# A nanobody against a heavy metal ATPase domain protein

The starting design is a nanobody (VHH) that rests its CDR2 and CDR3 loops against helices and neighbouring loops of its target, a heavy metal translocating P-type ATPase metal-binding domain-containing protein from Undibacterium.

Target sequence: MHGFLITMISALSYLISRLPLPSAEKKSVVCFHCGERSRPSQTLYIQFNHAQQAVCCHGCLAILQAVEKNQMTADYLRARDELNPS

Starting nanobody: QVQLVESGGGLVQPGGSLRLSCAASGFTISRVTMAWFRQAPGKEREGVSWLLPIGDATTYVDSVKDRFTISRHNANNTVYLQMNMLKPEDTAIYYCAAIRFPGNPGLPDRADYWGQGTQVTVSS

This is the structural model for those sequences.
Amino acid sequence: MHGFLITMISALSYLISRLPLPSAEKKSVVCFHCGERSRPSQTLYIQFNHAQQAVCCHGCLAILQAVEKNQMTADYLRARDELNPS
Amino acid sequence: QVQLVESGGGLVQPGGSLRLSCAASGFTISRVTMAWFRQAPGKEREGVSWLLPIGDATTYVDSVKDRFTISRHNANNTVYLQMNMLKPEDTAIYYCAAIRFPGNPGLPDRADYWGQGTQVTVSS
């Protein structure tokens, strides 16, 4: 019984060492508002202009919420294309 | 040269009002997101209010909603923050910020320009 328990502990250690180390979750989701990437587990979603859109943070979420509340989604989309001060 | 200069801070009793001003030069405020941030002693700088460059749409954090009003006067290139029903927890240095649209509005290091800040103290 002691040898069997040691063998099972060793097998678990062996399996753990064979699993890939958990890599940092890739920032793969592009924020609809600011274009910054966020991890899927940290990404927020909102219905905006009749579609679900991903945002990276509560700040970008609040912006899209304010645009929807003011019924300015068309103006928002136009502004995103035009208002890029350099 | 871009510059943001805040004014209008001071000491006020609880329940009082203040109006902050942020005079901008070197850019047109109607083309960017203008924002007010605040930093209380020992805390991180946090966003308070935003004015979008589209239709004067505004948003606020919940703790100041219905008490604070952000506005702008394009003719003098100035943004205001009207603060009513002030509470001791509103005590902070208030900063004006300009954020390129559609830049991230919530993270301080994503703002393109900052003012030097104006102190607001709410105390009896």
């Amino acid at each position: 019984m002691h040898g069997f328990l040691i063998t099972m502990i060793s097998a678990l250690s062996y399996l753990i060492s064979r699993l890939p180390l958990p890599s940092a979750e890739k920032k793969s989701v592009v924020c609809f508002h600011c274009g910054e990437r966020s991890r899927p587990s940290q990404t927020l979603y909102i219905q905006f202009n009749h579609a679900q859109q991903a945002v990276c943070c509560h700040g970008c979420l609040a912006i899209l919420q304010a645009v929807e509340k003011n019924q300015m989604t068309a103006d928002y989309l136009r502004a995103r294309d035009e208002l890029n001060p350099s | 040269q871009v510059q943001l200069v805040e004014s209008g801070g001071g000491l006020v009793q609880p329940g009082g009002s203040l109006r902050l001003s942020c005079a901008a030069s070197g850019f047109t405020i109607s083309r960017v997101t203008m924002a007010w941030f605040r930093q209380a002693p020992g805390k991180e700088r946090e966003g308070v209010s935003w004015l979008l460059p589209i239709g004067d749409a505004t948003t606020y954090v919940d703790s100041v909603k219905d008490r604070f009003t952000i506005s702008r006067h394009n003719a003098n290139n100035t943004v205001y923050l009207q603060m009513n029903m002030l509470k001791p927890e509103d005590t902070a240095i208030y900063y004006c910020a300009a954020i390129r649209f559609p830049g991230n509005p919530g993270l301080p290091d994503r703002a393109d320009y900052w003012g030097q800040g104006t102190q607001v103290t709410v105390s009896s």

Numbering is sequential along each chain and follows no antibody scheme. In CDR2, binder Leu52 meets target Ile63, and binder Ile54 meets target Tyr76. In CDR3, binder Phe101 through Pro105 cover target His33, Cys34 and nearby helical residues, while binder Arg110 forms a salt bridge with target Glu36. All structures and binding outcomes here are computed, not measured.

## 1. Phenylalanine 101 to leucine

Binder Phe101 sits among target His33, Tyr76, Ala79, Arg80 and Leu83. Suppose it were leucine. Would the nanobody become a poorer binder?

Result: Yes, a far poorer one is predicted, and no reliable binding arrangement emerges. Leucine probably cannot replace the ring's broad, flat surface. The starting design remains the current lead.

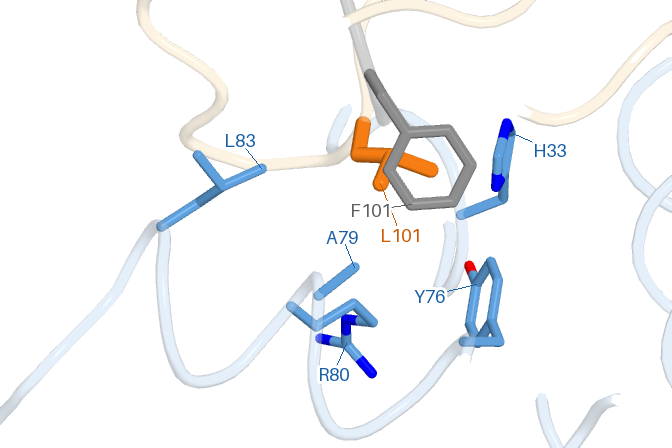
Phenylalanine 101 to leucine, with the old side chain gray, the new one orange, and target His33, Tyr76, Ala79, Arg80 and Leu83 blue. Here and below, any dashes link polar atoms that lie close in one sampled model; the description keeps to bonds found in a majority of the models.

## 2. Arginine 100 to phenylalanine

Binder Arg100, in CDR3, only grazes target Asn84. Does phenylalanine here damage binding?

Result: It does; predicted binding suffers greatly, and the nanobody's placement becomes uncertain. So faint a contact does not explain the loss, though arginine may support the loop's shape.

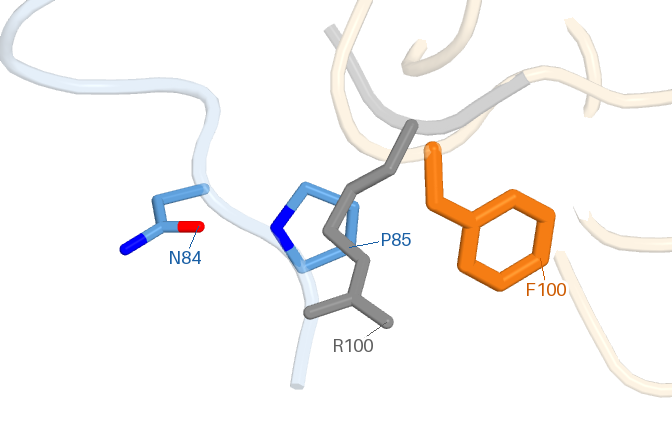
Arginine 100 to phenylalanine, overlaid on the earlier pose, near target Asn84 and Pro85.

## 3. Proline 102 to glutamate

Binder Pro102 lies against target His33 and Arg80, and its backbone hydrogen-bonds to that histidine. How does the glutamate candidate stack up against the current lead?

Result: Far behind it in predicted binding, with no dependable model of the complex. Proline's rigid ring may hold CDR3 in a shape that flexible glutamate cannot maintain.

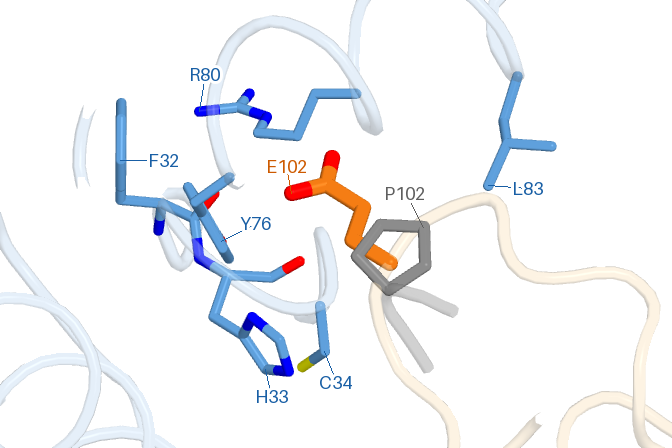
Proline 102 to glutamate, with target residues including His33, Cys34 and Arg80.

## 4. Glycine 55 to tyrosine

Binder Gly55, in CDR2, brushes target Met72. Would tyrosine here make a poorer binder?

Result: Yes, a poorer one is expected. Tyrosine contacts target Met72 and Asp75, hydrogen-bonding to the latter, and binder Ile54 and Ala57 also gain contact with that methionine. These gains do not explain the decline; perhaps the loop needs glycine's backbone freedom.

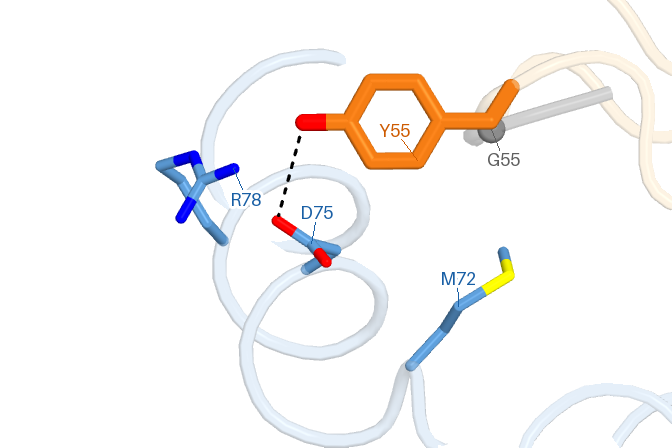
Glycine 55 to tyrosine, beside target Met72, Asp75 and Arg78.

## 5. Alanine 57 to isoleucine

Binder Ala57, also in CDR2, just reaches target Asn70. Does mutation to isoleucine damage binding?

Result: It doesn't; predicted binding improves, and this candidate becomes the current lead. Isoleucine nestles against target Ala66, Val67, Asn70 and Met72, probably covering a largely hydrophobic helical patch that alanine is too short to fill.

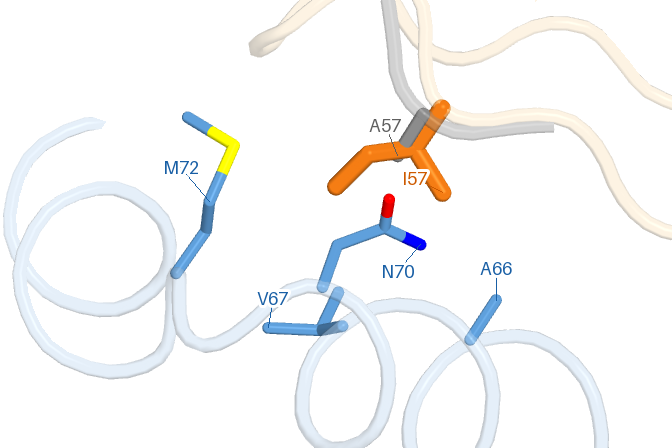
Alanine 57 to isoleucine, with target Ala66, Val67, Asn70 and Met72.

## 6. Phenylalanine 101 to leucine, with Ile57

In the current lead, binder Phe101 contacts target His33, Tyr76 and Ala79. How does a leucine candidate compare on this background?

Result: Its predicted binding falls far behind, and it finds no convincing position on the target. The added CDR2 packing apparently cannot make up for the missing ring.

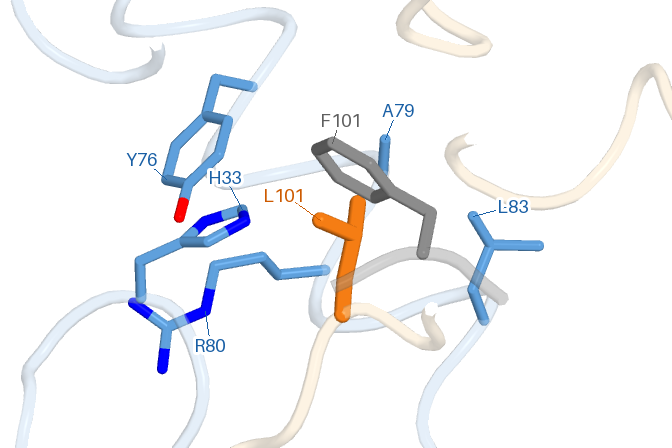
Phenylalanine 101 to leucine, among target His33, Tyr76, Ala79, Arg80 and Leu83.

## 7. Glycine 103 to arginine

The backbone of binder Gly103 hydrogen-bonds to target His33. Suppose arginine were present. Would binding be poorer?

Result: No, it is predicted to be about as good as before. Arginine loses the hydrogen bond and only skims target His33 and Cys34, so the contacts do not explain the tolerance. The current lead keeps glycine.

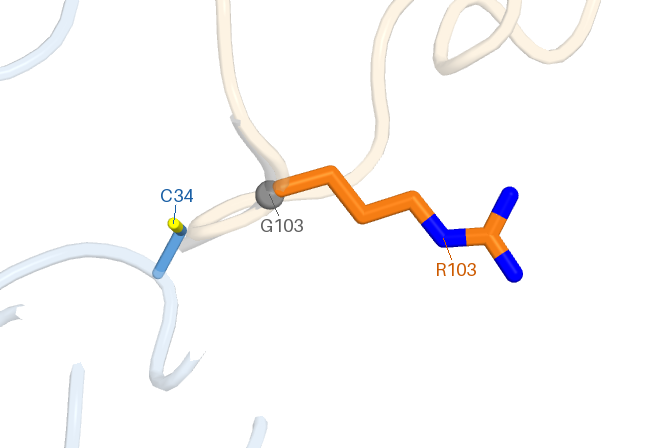
Glycine 103 to arginine, near target Cys34.

## 8. Threonine 28 to proline

Binder Thr28, in CDR1, has no lasting contact with the target. Does proline here harm binding?

Result: It doesn't; computed binding is stable. Proline makes no consistent contact either, which likely explains the lack of effect. The mutation is not carried forward.

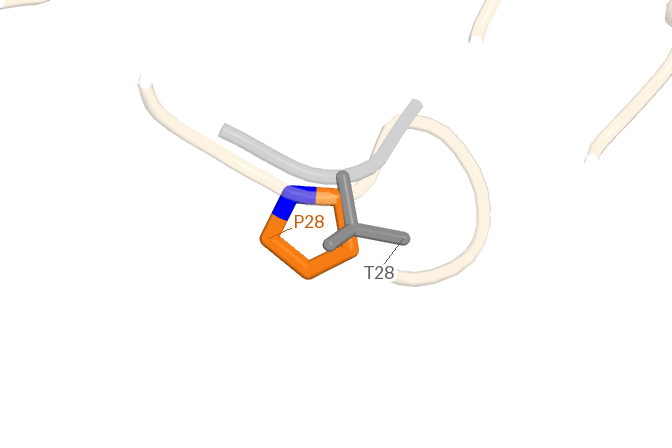
Threonine 28 to proline, with no target residue close enough to draw.

## 9. Glycine 103 to methionine

Binder Gly103 holds target His33 through a backbone hydrogen bond. How does a methionine candidate measure up to the current lead?

Result: Far behind it in modelled binding, with no trustworthy docked structure. Bulk alone is an unlikely cause, since arginine is tolerated; a nonpolar side chain may suit this spot poorly.

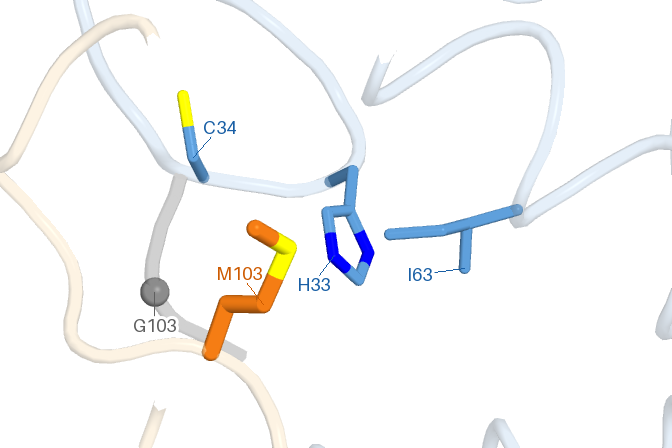
Glycine 103 to methionine, with target His33, Cys34 and Ile63.

## 10. Asparagine 104 to isoleucine

Binder Asn104 rests on Cys34 in a target loop. Suppose it were isoleucine. Would the nanobody bind less well?

Result: Yes, far less well in the prediction. The nanobody shifts, and isoleucine meets target Leu83 instead. Binder Trp50 picks up target Gly59 and Ala62, and binder Thr59 reaches target Ala66. However, binder Phe101 leaves target Ala79, and binder Pro102 and Gly103 lose their hydrogen bonds to target His33. Small, polar asparagine may help seat CDR3 in a way that branched isoleucine cannot.

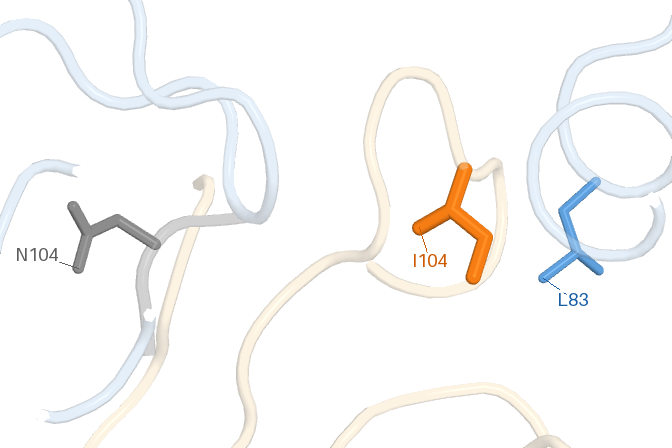
Asparagine 104 to isoleucine, with the old binder overlaid on the new pose, near target Leu83.

## 11. Leucine 52 to arginine

Binder Leu52 presses against Ile63 on a target helix. Does arginine in its place damage binding?

Result: It does; predicted binding suffers severely, and no clear binding mode emerges. Burying a charge against this hydrophobic surface is probably costly.

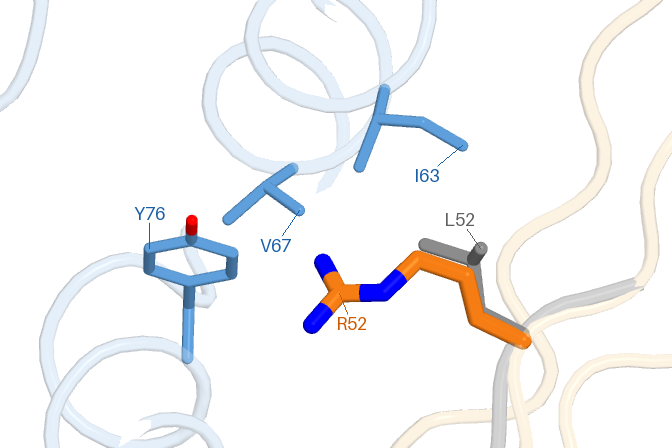
Leucine 52 to arginine, overlaid on the earlier pose, with target Ile63, Val67 and Tyr76.

## 12. Glycine 103 to glutamate

Binder Gly103 has its backbone hydrogen bond to target His33. Where does a glutamate candidate stand relative to the current lead?

Result: Far behind it in predicted binding, with its position on the target unresolved. Given the arginine and methionine results, a long side chain may be acceptable here only when positively charged, although no contact confirms this.

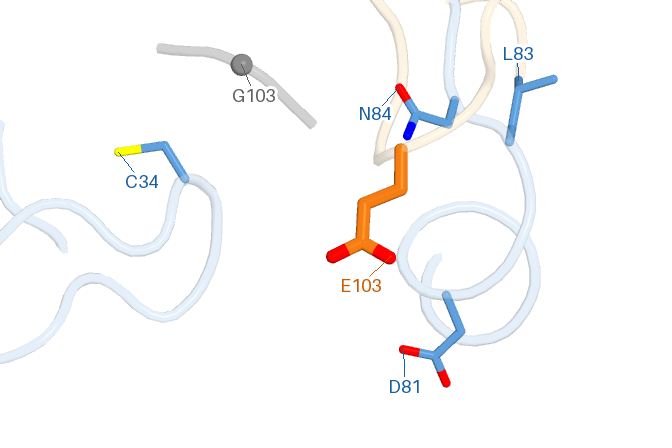
Glycine 103 to glutamate, overlaid on the earlier pose, with target Cys34, Asp81, Leu83 and Asn84.

## 13. Glycine 106 to valine

Binder Gly106, in CDR3, makes no persistent target contact. Suppose valine were present. Would this be a poorer binder?

Result: No, a better one is predicted, and Val106 joins Ile57 in the current lead. Valine lightly touches target Cys57 and Gly59, while binder Pro102 loses its hydrogen bond to target His33. These contacts hardly explain the gain; valine may stiffen the loop in a useful shape.

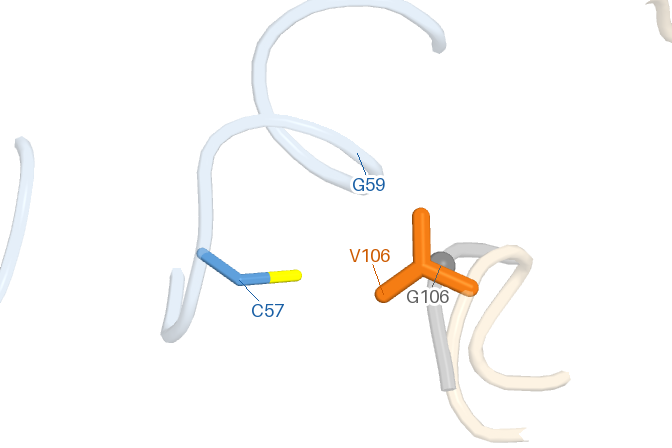
Glycine 106 to valine, beside target Cys57 and Gly59.

## 14. Phenylalanine 101 to leucine, with Ile57 and Val106

Binder Phe101 is now surrounded by target His33, Tyr76, Ala79, Arg80 and Leu83. Does leucine damage binding in this setting?

Result: It does; computed binding drops sharply, and the complex cannot be placed reliably. The same loss on each background suggests that the ring anchors the interface.

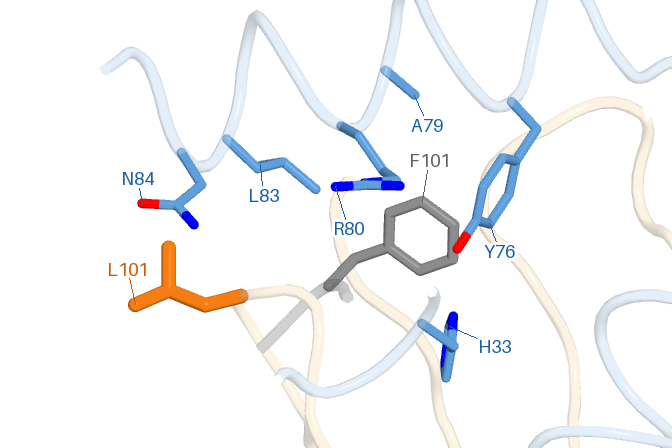
Phenylalanine 101 to leucine, with target His33, Tyr76, Ala79, Arg80, Leu83 and Asn84.

## 15. Leucine 52 to methionine

Binder Leu52 contacts target Ile63. How does a methionine candidate stack up against the current lead?

Result: Behind it in predicted binding, although methionine touches target Val67 as well as Ile63. Staying hydrophobic seems less harmful than adding arginine's charge, but compact, branched leucine probably fits better than either long, flexible chain.

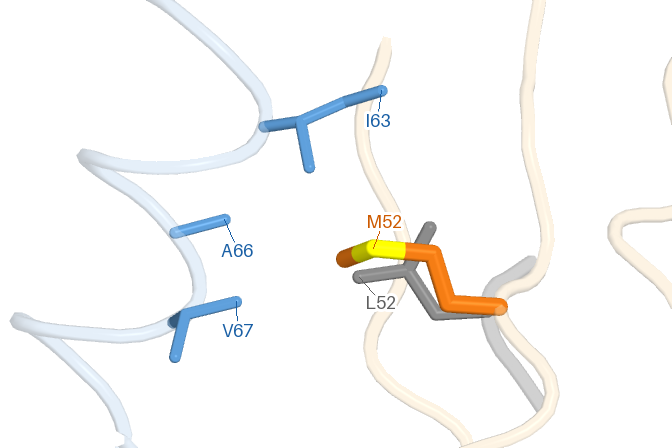
Leucine 52 to methionine, with target Ile63, Ala66 and Val67.

## 16. Glycine 103 to arginine, with Ile57 and Val106

Binder Gly103 still hydrogen-bonds through its backbone to target His33. Would arginine make this design a poorer binder?

Result: No, it is expected to be about as good. Arginine gives up that bond and only brushes target His33 and Cys34, while binder Pro102 regains its own bond to the histidine, possibly compensating. The mutation is not kept.

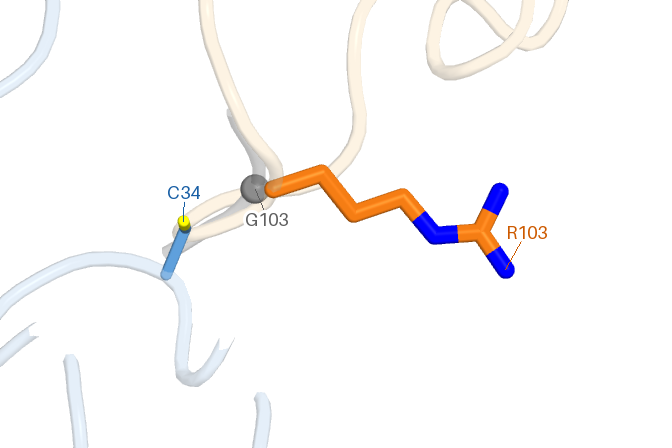
Glycine 103 to arginine, beside target Cys34.

## What this target wants from a binder

The best design carries alanine 57 to isoleucine and glycine 106 to valine. It is predicted to bind far better than the start, and its interface is modelled with confidence.

Final nanobody: QVQLVESGGGLVQPGGSLRLSCAASGFTISRVTMAWFRQAPGKEREGVSWLLPIGDITTYVDSVKDRFTISRHNANNTVYLQMNMLKPEDTAIYYCAAIRFPGNPVLPDRADYWGQGTQVTVSS

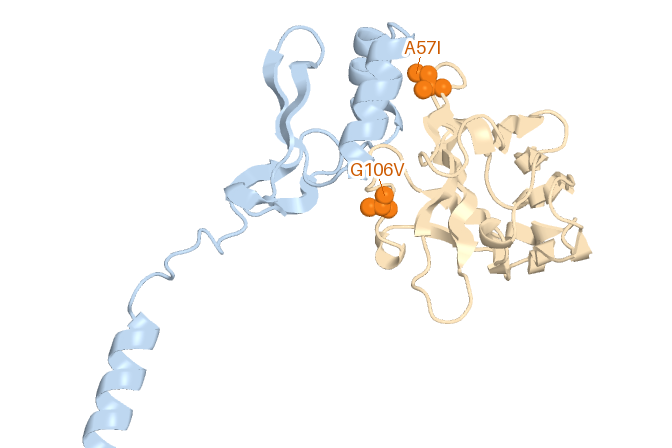
The final complex, with the target pale blue, the binder pale orange, and the mutated Ile57 and Val106 side chains as orange spheres.

In CDR3, the predictions favor aromatic Phe101 between target His33 and the helix bearing Tyr76, Ala79, Arg80 and Leu83. They also favor the binder's rigid Pro102, its Gly103 (or arginine), and its polar Asn104 beside target Cys34, with valine preferred to glycine at 106. Binder Pro105 on target Gly59, Cys60 and Ile63, and binder Arg110 paired with target Glu36, remain in the interface but are untested.

In CDR2, they favor branched hydrophobic side chains: binder Leu52 on target Ile63, and binder Ile57 on target Ala66, Val67, Asn70 and Met72.

The binder mutations they disfavor are arginine or methionine at 52, tyrosine at 55, phenylalanine at 100, leucine at 101, glutamate at 102, methionine or glutamate at 103, and isoleucine at 104. Added contacts alone do not ensure better predicted binding, and a residue that scarcely touches the target can still matter.